# Side-chain substitutions in a minibinder against a Brevibacillus AIG2-like protein

The starting design was a helical minibinder of 66 residues with no reliably predicted position on its target, a gamma-glutamylcyclotransferase AIG2-like domain-containing protein from Brevibacillus.

Target sequence: MTRILPVFVYGSLLPGFGNHNRYVKPYPHTLQPAIVRGHLYHFSAGYPGLLRGESGTVKGALLTFSKDVYEEALAGLDELEDYFGPGDPRNEYERVEESVMKMPGGEEIRAFLYRYVKEDWARREGIYIPSGDWAGFIKDRQRDSRQGE

Starting binder sequence: REEREAIGELLESIENDQELLERVMEIFEHPEEYGYDAEDAEDYEELYALAERALAMVQARRAAQQ

This is the structural model for those sequences.
Amino acid sequence: MTRILPVFVYGSLLPGFGNHNRYVKPYPHTLQPAIVRGHLYHFSAGYPGLLRGESGTVKGALLTFSKDVYEEALAGLDELEDYFGPGDPRNEYERVEESVMKMPGGEEIRAFLYRYVKEDWARREGIYIPSGDWAGFIKDRQRDSRQGE
Amino acid sequence: REEREAIGELLESIENDQELLERVMEIFEHPEEYGYDAEDAEDYEELYALAERALAMVQARRAAQQ
């Protein structure tokens, strides 16, 4: 039986991005601002990756799905992330349980998140985001591209 | 936008740290009552900024007490 925990998201599952509309919005849920310790990278394929890192802070949201839809919603997220189960060598992301800090009160709670597995590759090939804010990073890139015309 | 400006002024008026955090938590529990749509990207960004502002205010107040 899968534990029922909120899911911390930091990328394309955030409000305003296409995967939110497909994989989150159809299910009754709540959103809570949150942060987690880690290092955030952007990959040229258009996706972020969260790596371990005590010196970093990553901004995101806690998704709390209604109990009645939890299994369906989580299965959808696993499908999006191509998560095949604990420790499967095919995983590019691993669903793990971590302590996440709720904003604004600073309460730490346990949540699932999708951590990027290929850390050496990510550090070599990814763009490090010092702010920990992938949504902001993407919006800045989109504005810069449009202004280049 | 006027509703959101009033929220900022309200938060600045709350001196008790627990009351401040509880008020912000109420906004997140019922964002539509305060003029926010948490599913809207711009509104979510503003809700996040509100949380950061509240936390910063509490941290500053606690640091001043030491």

All structures and changes in binding described here were computed, not measured. Each variant carried one substitution in the binder and was compared with the reference, meaning the best design up to that point.

## 1. Glu52Gln

I'd call Glu52Gln neutral for predicted binding. It removed a negative charge from helix 3 while preserving the side chain's size. Neither version settled convincingly on the target, so there were no contacts to compare, and the starting design remained the reference.

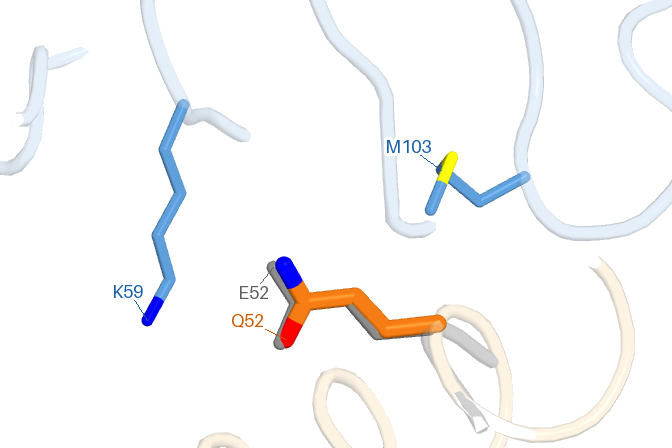
Glu52Gln, with the old side chain in gray, the new one in orange, and target Lys59 and Met103 in blue. The close-ups each come from a single predicted structure, whose polar contacts are dashed; some don't hold up in repeat predictions, and the text doesn't count them.

## 2. Glu52Leu

With Glu52Leu present, modelled binding appeared unaffected. A hydrophobic side chain at the same position left the binder's placement just as uncertain, and Glu52 was retained.

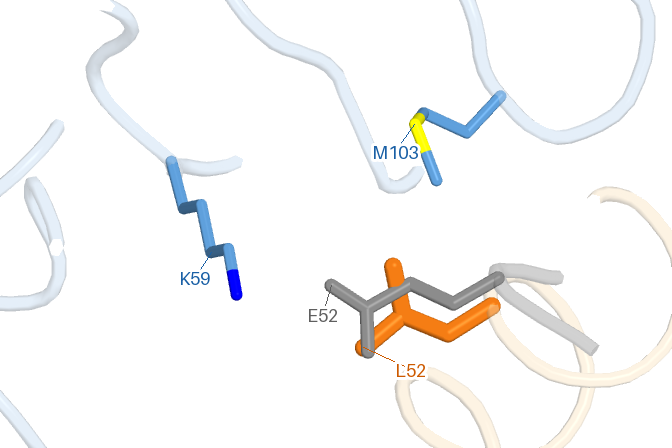
Glu52Leu beside target Lys59 and Met103.

## 3. Tyr44Trp

Tyr44Trp was predicted to make the binder far tighter than the reference. The complex now had a well-defined arrangement, with this helix 3 tryptophan resting against target Pro15, Leu31, Gln32, Pro33 and Ala61. Its broad indole ring probably covered this largely nonpolar patch better than tyrosine could, giving the binder an anchor. The variant became the reference.

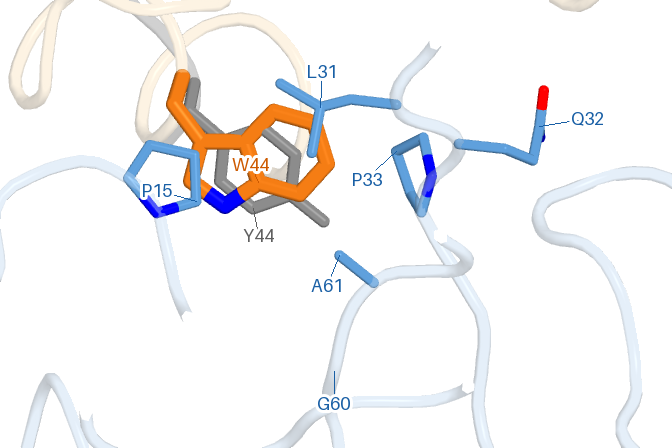
Tyr44Trp among target Pro15, Leu31, Gln32, Pro33 and Ala61.

## 4. Tyr48Trp

When Tyr48Trp was introduced into the reference, computed binding improved. One helical turn from binder Trp44, the tyrosine had lain against target Pro33 and Lys59 and hydrogen-bonded to the backbone of Ala34 and Gly60.

Tryptophan gave up the bond to target Ala34, kept the one to Gly60, and extended the packing to Ala34, Ile35 and Met103. The added nonpolar contact seems to have outweighed the lost bond, and both tryptophans were carried forward.

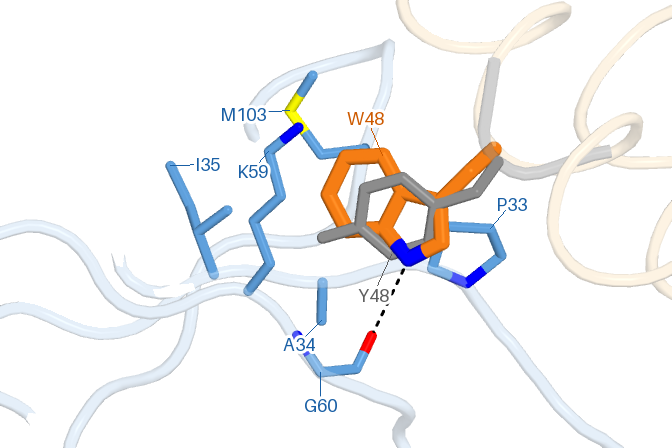
Tyr48Trp with target Pro33, Ala34, Ile35, Lys59, Gly60 and Met103.

## 5. Met25Val

Met25Val yielded a binder expected to grip the target less firmly than the reference. From helix 2, methionine had reached target Gln32 and Lys102, whereas valine only grazed Pro104. The short, branched side chain presumably could not span the gap, and Met25 stayed.

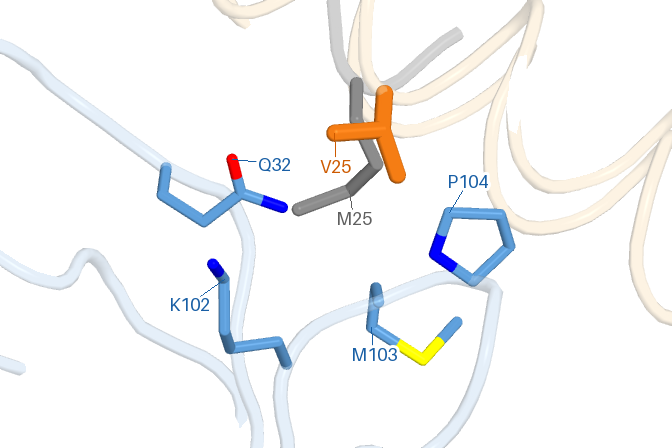
Met25Val near target Gln32, Lys102 and Pro104.

## 6. Leu47Ala

I'd count Leu47Ala as a loss for predicted binding. Neither residue at this helix 3 position kept steady contact with the target, but the neighboring binder Trp48 lost its hydrogen bond to the backbone of target Gly60. Leucine may have supported the interface indirectly, through packing within the binder, and it was kept.

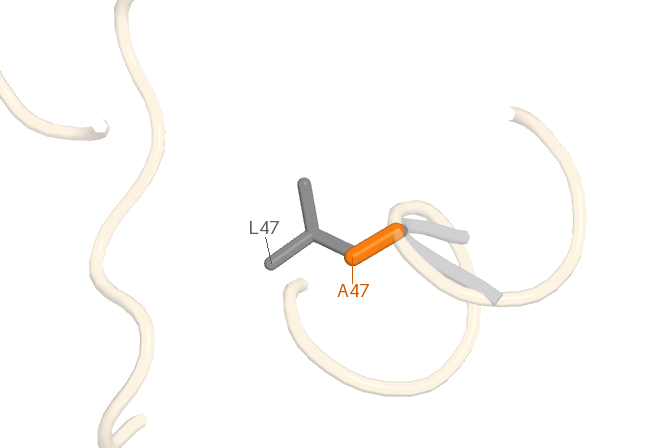
Leu47Ala, with no target residue near enough to be shown.

## 7. Glu39Lys

In the presence of Glu39Lys, computed binding appeared greatly diminished. Glutamate, in the loop before helix 3, had hydrogen-bonded to target His20 and His29 and leaned on His20. Lysine touched His29 but formed neither bond. A carboxylate can accept hydrogen bonds from histidine and a charged amine cannot, which plausibly accounted for the drop. The reference was unchanged.

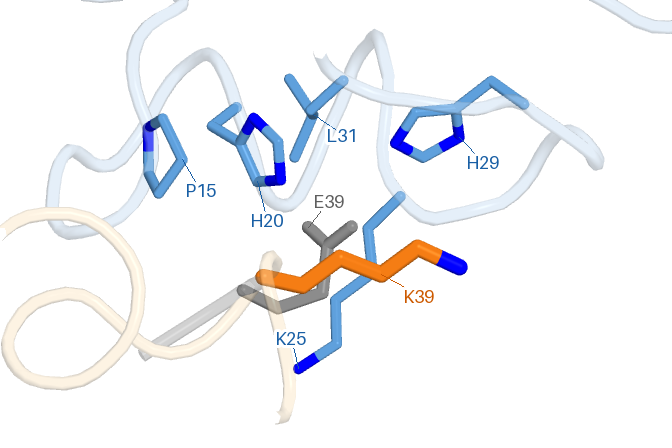
Glu39Lys near target His20, Lys25 and His29.

## 8. Glu45Ile

Glu45Ile likely made the binder looser than the reference, according to the prediction. This helix 3 glutamate had rested against target Lys139 and formed a salt bridge with it, while isoleucine merely brushed it. Loss of the charge pair was the simplest explanation, and Glu45 remained.

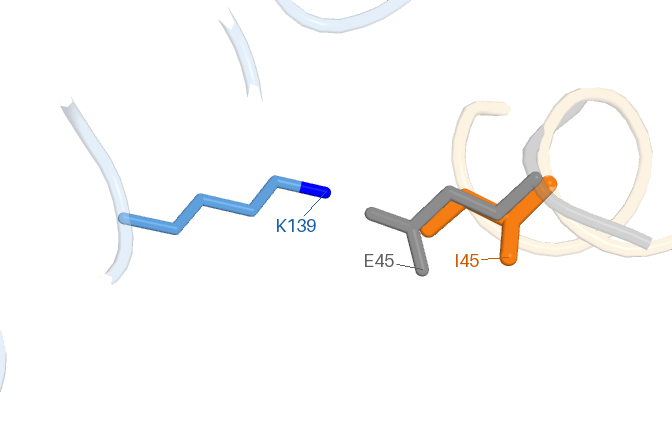
Glu45Ile opposite target Lys139.

## 9. Phe28Ser

Introducing Phe28Ser left predicted binding essentially unchanged. The ring on helix 2 had packed against target Gln32 and Pro33, while serine made only glancing contact with those residues, Leu31 and Met103. Binder Met25 also came away from target Gln32. The contacts did not explain why these losses cost so little. With no gain, Phe28 was kept.

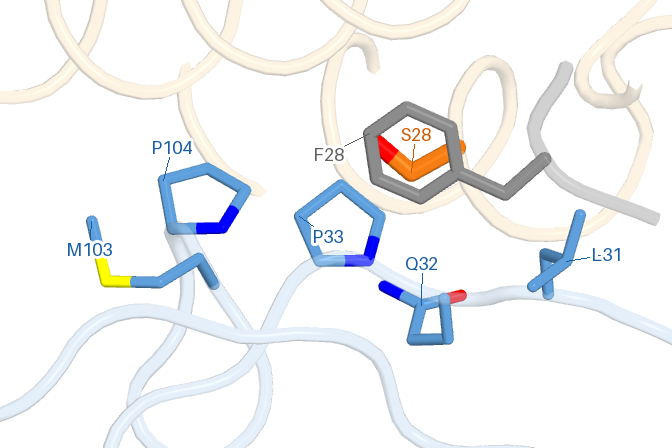
Phe28Ser with target Leu31, Gln32, Pro33 and Met103.

## 10. Met25Ile

Met25Ile gave a binder with a weaker modelled grip than the reference and was set aside. Methionine's packing against target Gln32 and Lys102 gave way to faint contact with Gln32, Met103 and Pro104. Isoleucine, like valine, branches close to the backbone, so the two results suggested that length and flexibility mattered here beyond hydrophobicity alone.

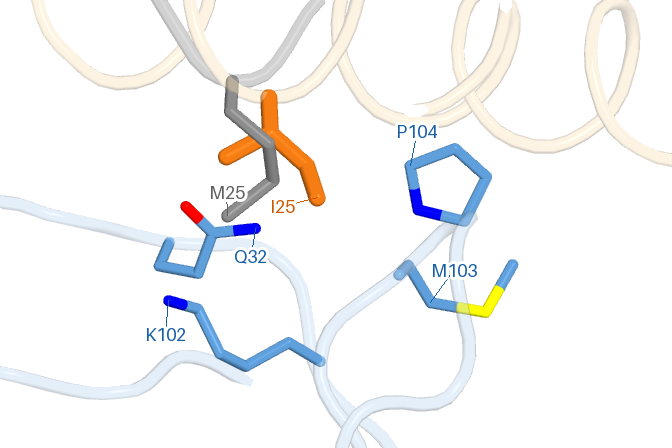
Met25Ile near target Gln32, Lys102, Met103 and Pro104.

## 11. Val24Phe

I'd call Val24Phe a heavy loss for predicted binding. Both side chains met target Pro104 from helix 2, so the contacts alone offered no explanation. The aromatic ring may have been too bulky for a space that suited valine. Val24 stayed in the reference.

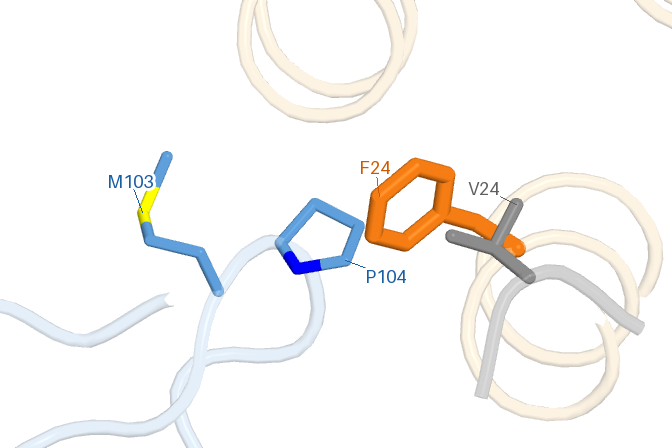
Val24Phe beside target Met103 and Pro104.

## 12. Ala51Gly

With Ala51Gly in place, computed binding appeared about the same. The alanine on helix 3 had nestled against target Met103 and Pro104, which glycine scarcely reached. Binder Met25 lost its contact with target Gln32, as did binder Ala54 with target Pro104. Meanwhile binder Phe28 gained packing against target Met103 and Pro104, perhaps offsetting the losses. The substitution was not carried forward.

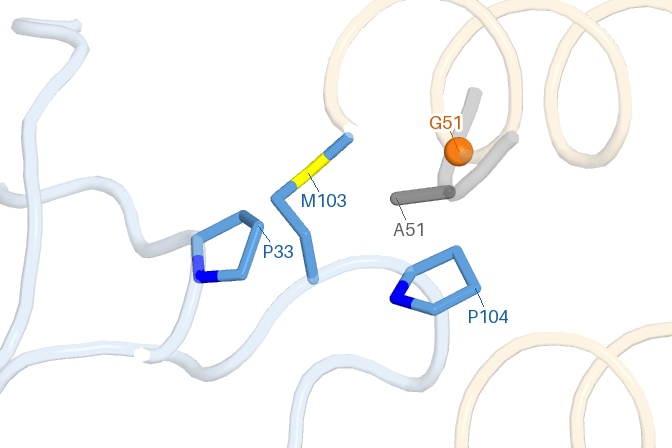
Ala51Gly near target Pro33, Met103 and Pro104.

## 13. Ala51Tyr

Ala51Tyr was expected to make the binder much looser than the reference. Where alanine had met target Met103 and Pro104, tyrosine lay against Lys102 and Met103 and hydrogen-bonded to their backbone.

On helix 2, however, binder Leu21 and Val24 both lost target Pro104, and binder Met25 traded target Gln32 for Met103. The large ring probably wedged this part of the interface out of position, at a cost its new hydrogen bonds could not repay. Ala51 was retained.

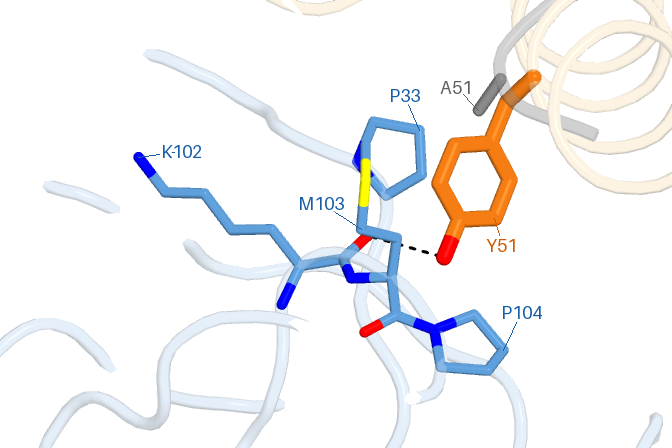
Ala51Tyr with target Lys102, Met103 and Pro104.

## 14. Glu39Tyr

When Glu39Tyr was placed in the reference, modelled binding weakened sharply. Tyrosine lay against target Lys25 and His29 without the glutamate's hydrogen bonds to His20 and His29. Beyond the loop, binder Trp44 lost contact with target Gln32, and binder Trp48 lost its bond to target Gly60. Together with Glu39Lys, this pointed to a need for a carboxylate near the histidines. The variant was dropped.

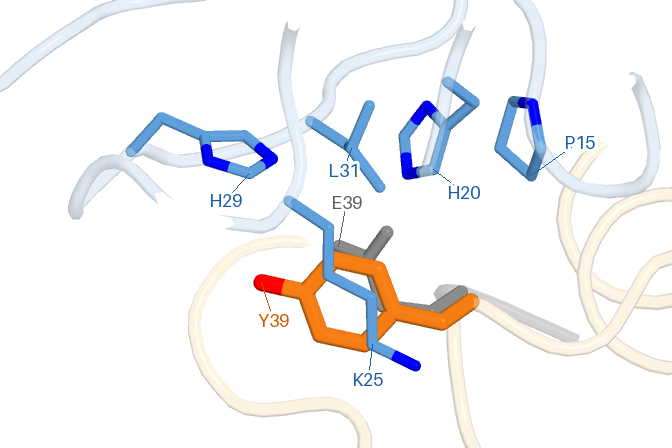
Glu39Tyr near target His20, Lys25 and His29.

## 15. Trp48Met

Trp48Met produced a binder predicted to hold the target far less firmly. Methionine still touched target Pro33 and Met103 but gave up Ala34, Ile35, Lys59 and the hydrogen bond to Gly60. Binder Ala51 also lost target Pro104. A flexible hydrophobic chain apparently could not replace the indole's flat surface and NH donor, so Trp48 stayed.

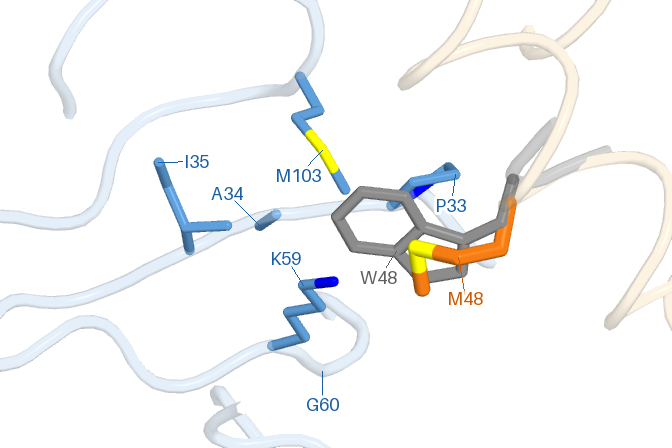
Trp48Met among target Pro33, Ala34, Ile35, Lys59, Gly60 and Met103.

## 16. Phe28Leu

I'd rate Phe28Leu neutral for computed binding. Leucine kept the contact with target Pro33 and exchanged Gln32 for Met103. Binder Glu29 gained a salt bridge with target Lys102, and binder Glu39 came to rest on target Leu31. Against this, binder Met25 lost target Gln32, and binder Trp48 lost its bond to target Gly60. These shifts may have roughly cancelled, and the reference kept Phe28.

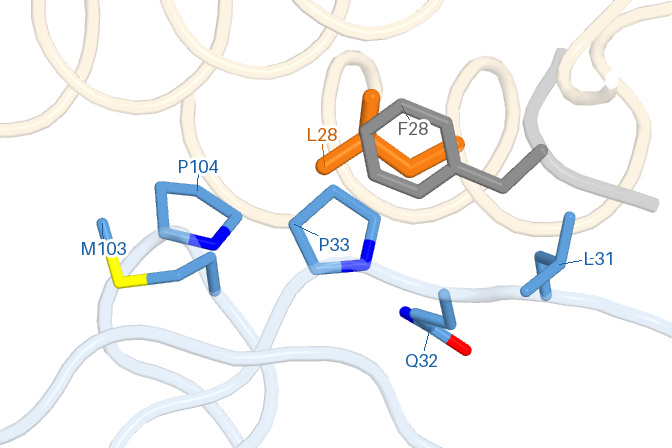
Phe28Leu beside target Gln32, Pro33 and Met103.

## 17. Met57Arg

In the presence of Met57Arg, predicted binding appeared severely diminished. Neither side chain at this helix 3 position made lasting contact with the target, so the interface gave no direct reason. One possibility is that a charged group disturbed the packing between the binder's own helices. Met57 was kept.

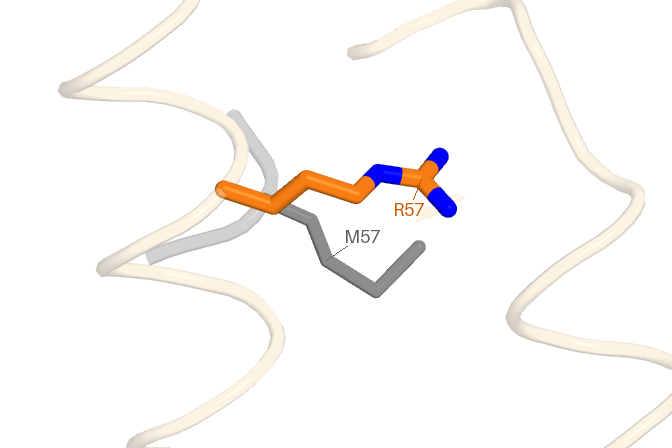
Met57Arg, with no target residue close enough to appear.

## 18. Trp44Ala

By prediction, Trp44Ala made the binder far looser than the reference. Alanine retained contact with target Pro15 but lost Leu31, Gln32, Pro33 and Ala61. Binder Ala51 picked up target Pro33, while binder Trp48 lost its bond to target Gly60. The result supported the idea that the large ring anchored the complex, and Trp44 remained.

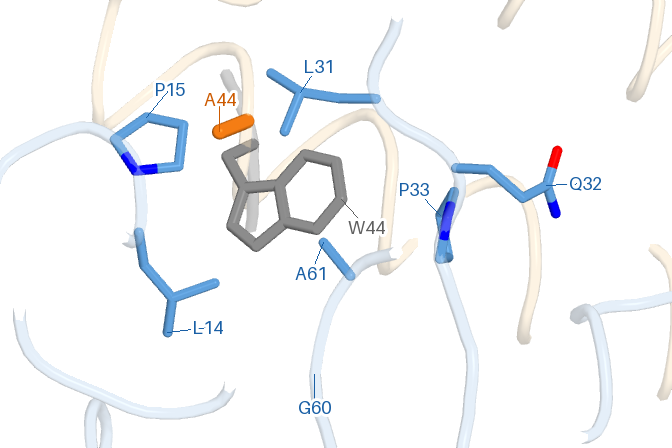
Trp44Ala with target Pro15, Leu31, Gln32, Pro33 and Ala61.

## 19. Glu39Asp

When Glu39Asp was introduced into the reference, predicted binding improved. Aspartate preserved the loop's hydrogen bonds to target His20 and His29, and its packing moved from His20 to Lys25. Unlike lysine and tyrosine, it kept the carboxylate, and with one methylene fewer than glutamate it may have held that group in place more easily. This variant became the reference.

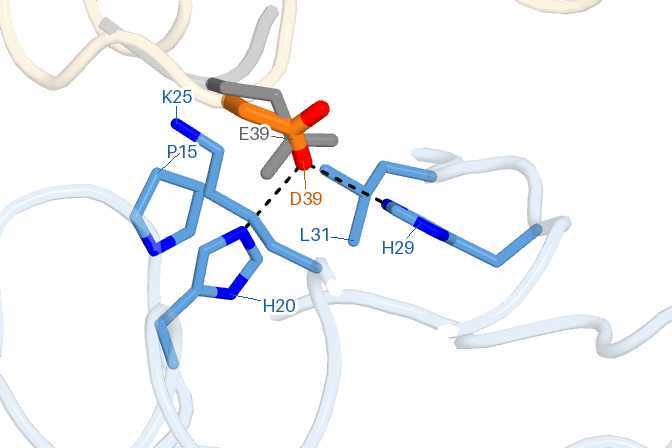
Glu39Asp near target His20, Lys25 and His29.

## The best design

The best design combined Tyr44Trp, Tyr48Trp and Glu39Asp. It was predicted to bind far better than the starting design, with a confidently modelled interface.

Final binder sequence: REEREAIGELLESIENDQELLERVMEIFEHPEEYGYDADDAEDWEELWALAERALAMVQARRAAQQ

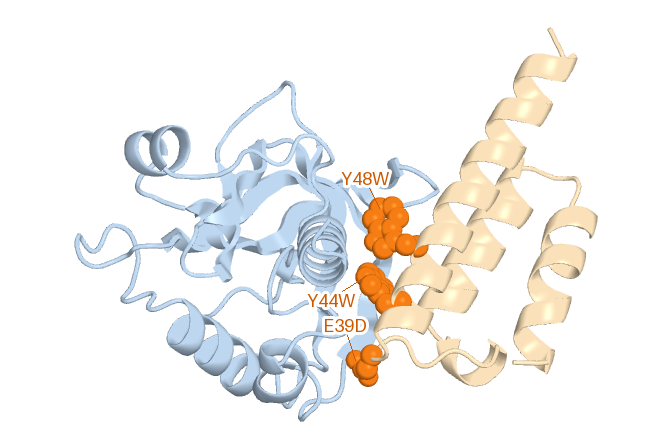
The whole final complex, with the target in pale blue, the binder in pale orange, and binder Asp39, Trp44 and Trp48 as orange spheres.

## What this target wants from a binder

The predictions favored two tryptophans a helical turn apart at the center of the interface. Binder Trp44 covered the patch around target Pro15, Leu31 and Pro33, while binder Trp48 spread across target Pro33, Ile35 and Met103 and bonded to the Gly60 backbone. Every smaller residue tried at either position fared worse.

Around this center, the predictions favored acidic side chains: aspartate at binder position 39 for target His20 and His29, and glutamate at 45 for target Lys139. Binder Glu52 also paired with target Lys59 in the final model, but its importance was unresolved because it was varied only before the binder had a defined placement.

Near target Lys102 to Pro104, the preference was for compact residues at binder positions 24 and 51 and a long, unbranched methionine at 25. Binder position 28 was more forgiving, tolerating both serine and leucine.

The predictions argued against aromatic bulk at binder positions 24 and 51, branching near the backbone at 25, and loss of the acid at 39 or 45. They also favored keeping binder Leu47 and Met57, hydrophobic residues that made no steady contact with the target but may have supported the fold behind the interface.